The target was ClpS from Rhodobacterales, an adapter protein that delivers substrates to the ATP-dependent Clp protease.

Target sequence: MSETTVPPKVQTAPETKVRPERPHLYKVILLNDDYTPREFVVTVLMGIFRMTEAEALGVMLTAHRRGACVVAVFTREVAEMKAQQGTEAGQRKGYPLAFTTERED

Starting design, a 90-residue minibinder: MSEEEKKLLEEFMKFLDEDQKEILIEVLKFLKEYDPEEFEFLIELIEILYKLLKRYEKNGGEARERIRKELDAFFKALKEEYQEMKEEYQ

Structure prediction before any mutation:
């Protein structure tokens, strides 16, 4: 009986850019769906993401056309909180409304 | 197009400048012929925007500037998406 276990190689990451006070930014992304009422989506975008109504409608147009749209950029913790708030707002009403996060770079 | 939709568009167009009217008419004609589902979606968004503009109008004061800003933002997005829709159908 042979056991072959190779420990993962530690990649030395020579990119030693020290930027302790500049957190990475994260996109919050609205995913399109055809079931959440349009005015409810506008309300969430205005209330949670502080858009004007026209900005919210533009986001919805893009999301409907392309499947998704970036709605905001925050630090990781704030982006995750805002995405969860938006998604939970839809959940409370039984809607499939969804927001995700993605690192901006 | 229903009589309700025609009435909505007539009232909404009263807020638009001539360039915006031309853009909207062109987009609506294109979508009605080539993408009726997107046509209906756009009508729903216009209804939402129209209700907002009517609320601003009732408040007076700075209403004209706020209405103009909202329309400029909406039509910027519409122009960007309309161009891509046309390219997909060609």
């Amino acid at each position: 009986m042979s056991e072959t276990t190779v420990p993962p190689k530690v990649q030395t990451a020579p990119e030693t850019k020290v930027r302790p006070e500049r957190p990475h930014l994260y996109k919050v992304i609205l995913l399109n769906d055809d079931y959440t009422p349009r005015e409810f989506v506008v309300t969430v975008l205005m209330g949670i993401f502080r858009m004007t109504e026209a900005e919210a409608l533009g986001v919805m147009l893009t999301a409907h056309r392309r499947g998704a749209c970036v709605v905001a950029v925050f630090t990781r913790e704030v982006a995750e909180m805002k995405a969860q708030q938006g998604t939970e707002a839809g959940q409370r009403k039984g809607y499939p409304l969804a927001f995700t996060t993605e690192r901006e770079d | 197009m229903s009589e309700e939709e025609k009435k909505l568009l007539e009232e909404f167009m009263k807020f638009l400048d001539e360039d915006q009217k031309e853009i909207l008419i062109e987009v609506l004609k294109f979508l009605k012929e080539y993408d009726p589902e997107e046509f209906e979606f756009l009508i729903e968004l216009i209804e939402i925007l129209y209700k907002l503009l009517k609320r601003y109008e009732k408040n007076g004061g700075e209403a004209r500037e706020r209405i103009r800003k909202e329309l400029d933002a909406f039509f910027k997005a519409l122009k960007e998406e309309y161009q891509e829709m046309k390219e997909e159908y060609q």

The site on ClpS was mostly helical, with nonpolar L57, M60 and L61 bordered by R38, E39 and E53 and by T62, H64, R65 and R66. The binder faced it with helices 3 and 4. All structures and outcomes here were computed, not measured. Each mutant was compared with its parent, the best design up to that point.

The first mutant combined the binder swaps F41E and F74Y and was predicted to be severely damaging. In the parent, F41 lay against the target's R38, M60, L61 and H64, and F74 against its L57. The mutant could not be placed reliably. Both swaps brought polar groups to largely nonpolar contacts, but this pair could not separate their effects.

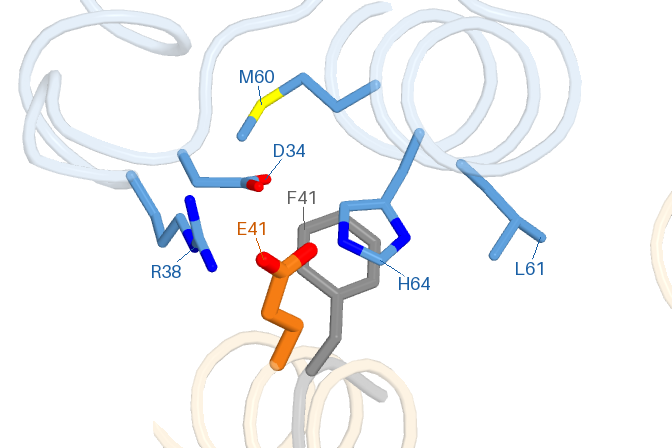
F41E overlaid on the parent's pose near target R38, M60, L61 and H64, with the old side chain gray, the new one orange and target residues blue. The close-ups each come from a single predicted structure, whose polar contacts are dashed; the text goes by what most predictions agree on, which may be fewer bonds.

L49K with E81D was also predicted to be very damaging. L49 had touched the target's L57, while E81 had hydrogen-bonded to target T62 and formed salt bridges with R65 and R66. No dependable pose emerged. A charge beside leucine, a shorter reach to the arginines, or both could have been responsible.

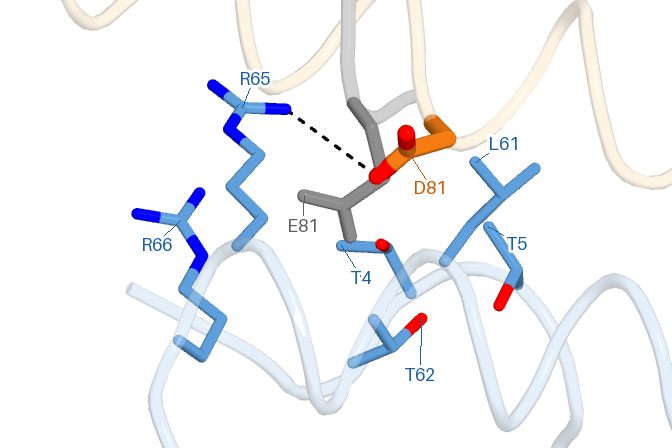
E81D with target L61, T62, R65 and R66.

For E44K, the prediction was strongly damaging. The glutamate had rested on the target's R38 and formed a salt bridge with it, whereas lysine hardly met it. Reversing the charge presumably turned attraction into repulsion.

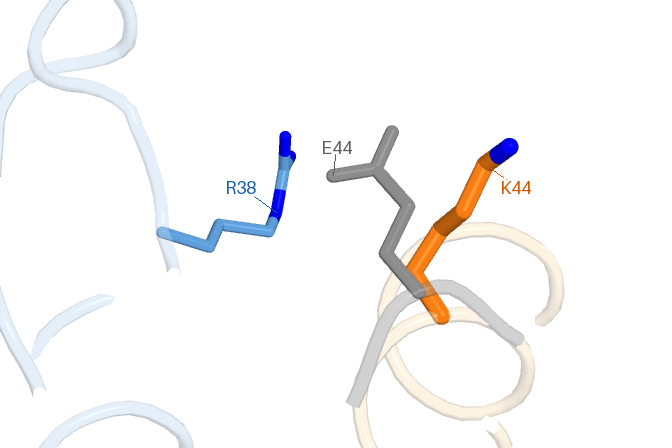
E44K with target R38.

E81R was likewise predicted to be highly damaging. The arginine only grazed the target's L61 and T62, losing the hydrogen bond and the salt bridges to R65 and R66. Binder L45 gained contact with target M60, but a positive side chain seemed a poor match for this basic edge.

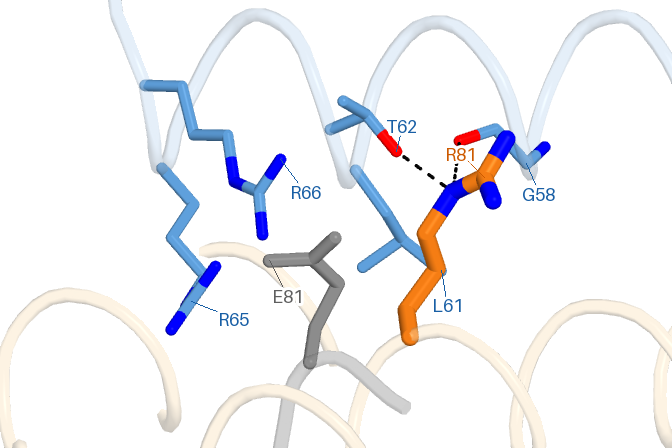
E81R with target L61, T62, R65 and R66.

F74Y alone was predicted to be severely damaging. Phenylalanine had covered the target's L57, and with tyrosine the binder's position became uncertain. The added hydroxyl may have lacked room or a hydrogen-bonding partner. This swap could have accounted for the first mutant's result by itself, leaving the effect of F41E unknown.

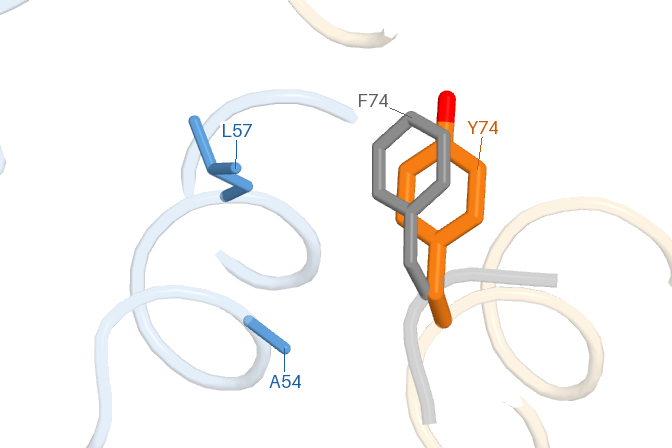
F74Y with target A54 and L57.

Together, L45F and L78M were predicted to be very damaging. F45 kept the leucine's contacts with target L57 and L61 and added R38 and M60, while M78 largely lost hold of L61. Binder F41 parted from target M60, and binder E81 and E88 lost their salt bridges to R65. The larger ring may have displaced its neighbours, though neither swap could be blamed individually.

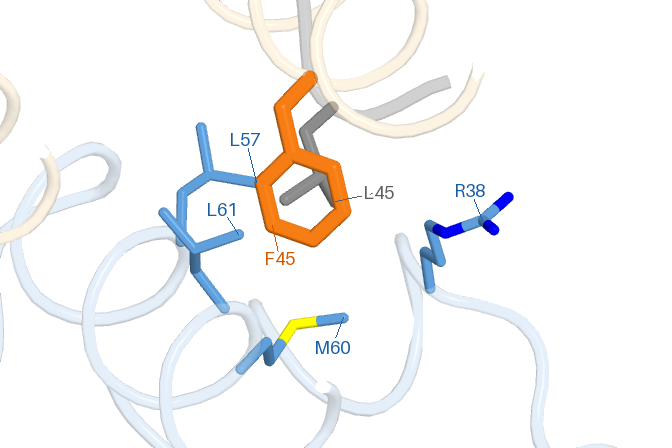
L45F with target R38, L57, M60 and L61.

The prediction for L78A was strongly damaging. Alanine scarcely reached the target's L61, which leucine had packed against, and binder E81 lost its salt bridge to target R65. So small a side chain may have left a gap or weakened the support for helix 4.

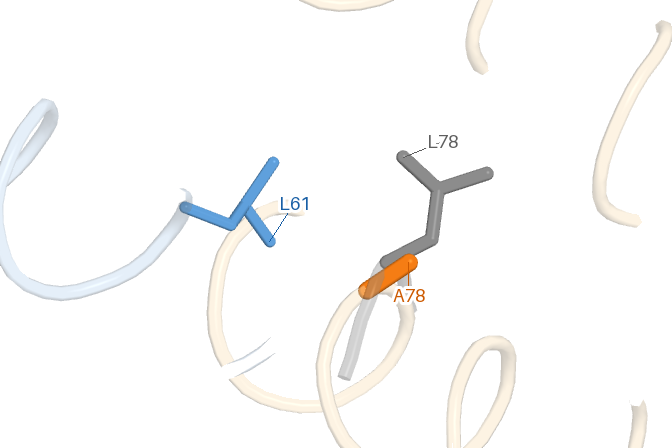
L78A with target L61.

E70Y was predicted to be highly damaging as well. E70 had sat against the target's A54 and hydrogen-bonded to its backbone, and the mutant had no reliable placement. A bulky ring probably could not stand in for a carboxylate at that backbone contact.

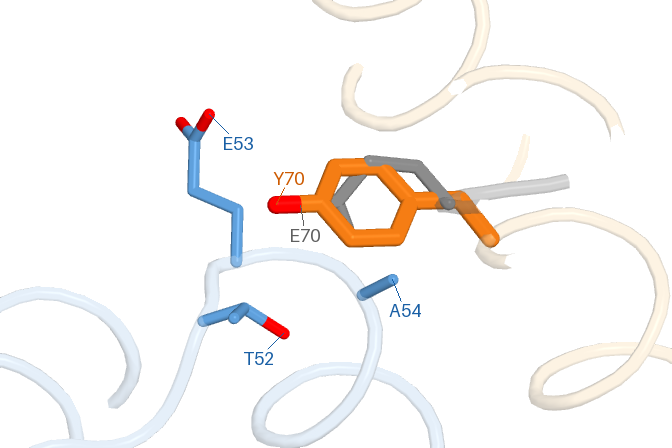
E70Y with target T52, E53 and A54.

A mutant carrying F41H and K51R was predicted to be severely damaging. F41 had been nestled among target R38, M60, L61 and H64, whereas K51 only brushed target E39. The mutant's pose was unresolved. The smaller, more polar histidine was the likelier cause, but it was not tested alone.

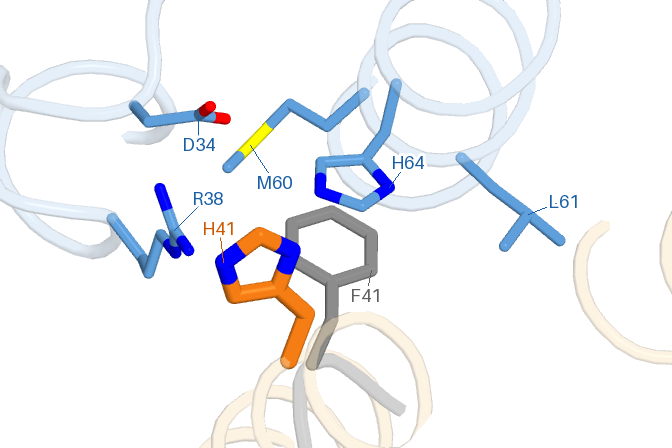
F41H overlaid on the parent's pose near target R38, M60, L61 and H64.

F41Y, too, was predicted to be very damaging. Tyrosine retained the contacts with target R38, L61 and H64 but exchanged packing on M60 for a hydrogen bond to its backbone. Every mutant with a more polar residue here fared badly, suggesting that a purely nonpolar ring mattered more than an extra hydrogen bond.

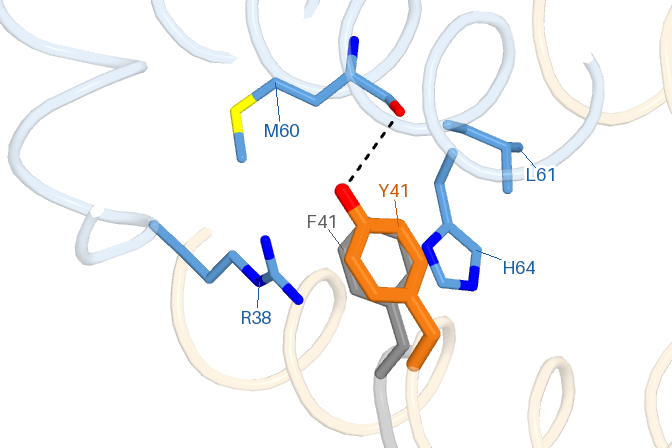
F41Y with target R38, M60, L61 and H64.

E38M with A77Y was predicted to be advantageous, and this mutant became the parent. Binder M38 gave up the glutamate's hydrogen bond to target H64 but packed against L61, H64 and R65, while binder E37 now hydrogen-bonded to H64. Y77 extended the alanine's contact with target G58 to V59. Broader packing plausibly outweighed a lost salt bridge between binder E84 and target R66, and a closer approach of binder E70 to the like-charged target E53. The credit belonged to the pair.

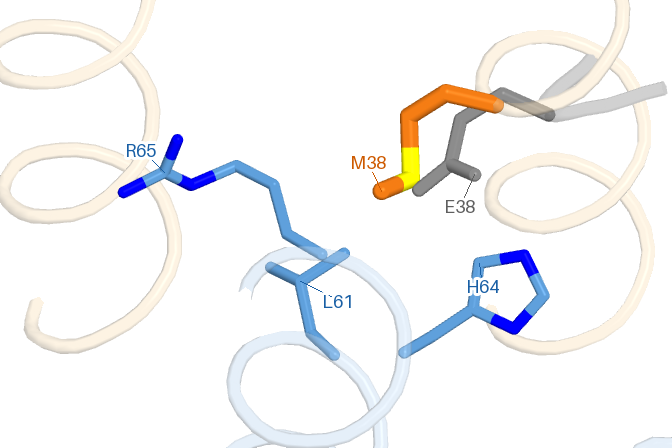
E38M with target L61, H64 and R65.

D19E was predicted to be tolerated, with no real change, so the parent was kept. This position on the binder's helix 2 had no lasting target contact with either acid, and the swap preserved its charge.

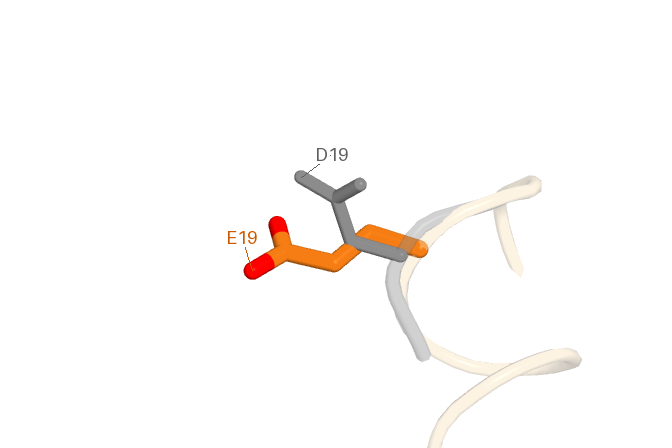
D19E, with no target residue close enough to be shown.

The prediction for L52A was advantageous, and the swap was carried forward. Alanine still touched the target's E53, as leucine had. Binder I48 now reached target V42, binder K51 formed a salt bridge with target E39, and binder E70 hydrogen-bonded to the backbone of E53. Meanwhile, binder E37, Y77 and L78 lost packing on target H64, V59 and L61, respectively. Removing bulk perhaps let this end of helix 3 settle closer.

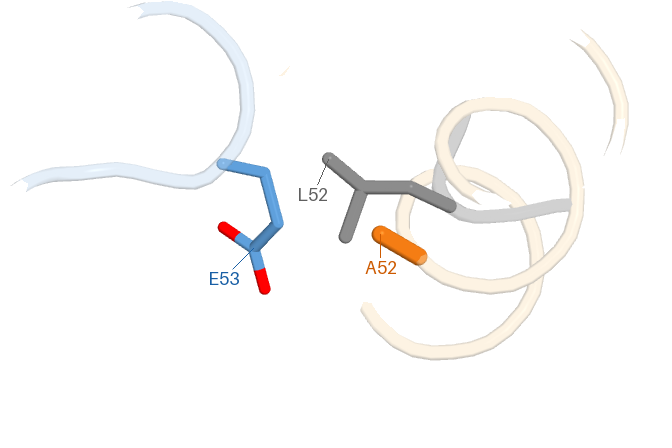
L52A with target E53.

Y56K was predicted to be tolerated, without any clear gain, and was not retained. A salt bridge to the target's E53 replaced the tyrosine's hydrogen bond. Binder L49, Y77 and L78 gained packing, but the new contacts that had accompanied L52A disappeared. These changes may have roughly cancelled.

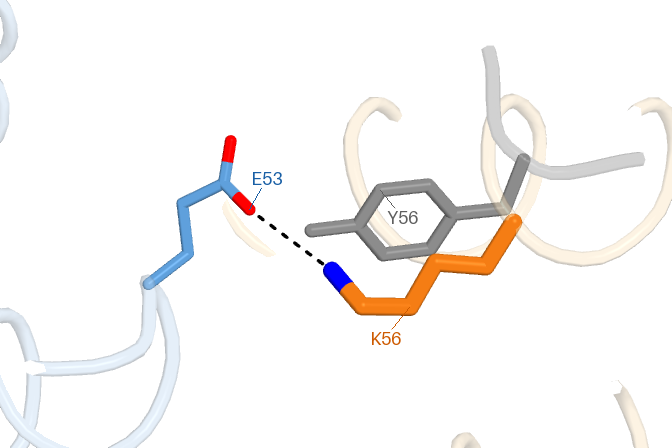
Y56K with target E53.

L78V was predicted to be neutral, leaving the parent in place. By now L78 only skimmed the target's L61, as did valine, and the mutant gained a salt bridge from binder E81 to target R66. Valine may have kept enough bulk where alanine had not, although the two were tested in different parents.

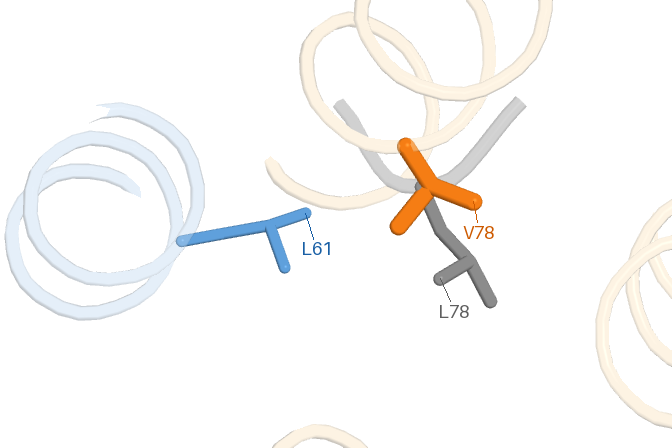
L78V with target L61.

E37D came out as tolerated in the prediction, essentially level with the parent, and was not adopted. Both acids hydrogen-bonded to the target's H64, so the shorter side chain apparently still had enough reach.

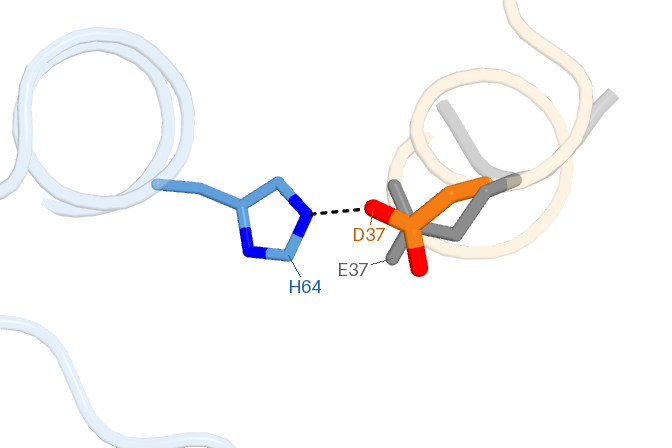
E37D with target H64.

The best design carried E38M, L52A and A77Y. It was predicted to be far better than the start, and its interface was modelled with confidence.

Final sequence: MSEEEKKLLEEFMKFLDEDQKEILIEVLKFLKEYDPEMFEFLIELIEILYKALKRYEKNGGEARERIRKELDAFFKYLKEEYQEMKEEYQ

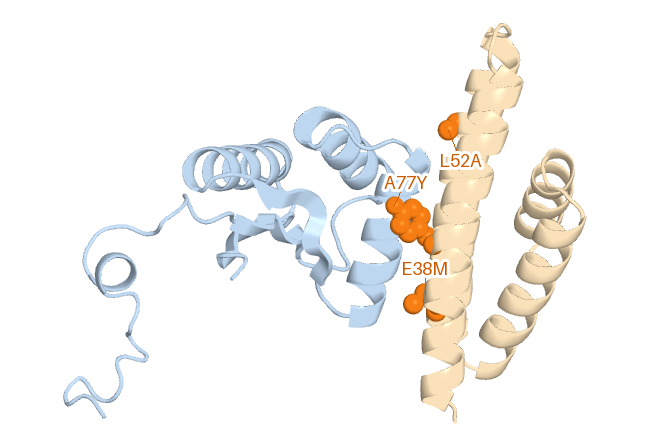
The final complex, with the target pale blue, the binder pale orange and the side chains that differ from the start as orange spheres.

The predictions favored a nonpolar centre over the target's L57, M60 and L61. Binder F41 and F74 were best left as phenylalanine, since even an added hydroxyl was strongly damaging at either. L45, I48 and L49 completed this surface, and position 78 seemed to need more bulk than alanine offered. The models also favored a small residue at binder position 52 and, as a pair, methionine at 38 and tyrosine at 77.

Around that centre, the predictions favored matched polar partners: binder E44 facing target R38, binder E81 facing target T62 and the basic R65 and R66 edge, and binder E70 at the backbone of target E53 and A54. There was more freedom at binder position 37, where either acid served, and at 56, where tyrosine or lysine could engage target E53. The changes to avoid, by these predictions, were positive charges opposite the target's arginines, polar groups in the nonpolar centre and a bulky ring in place of binder E70.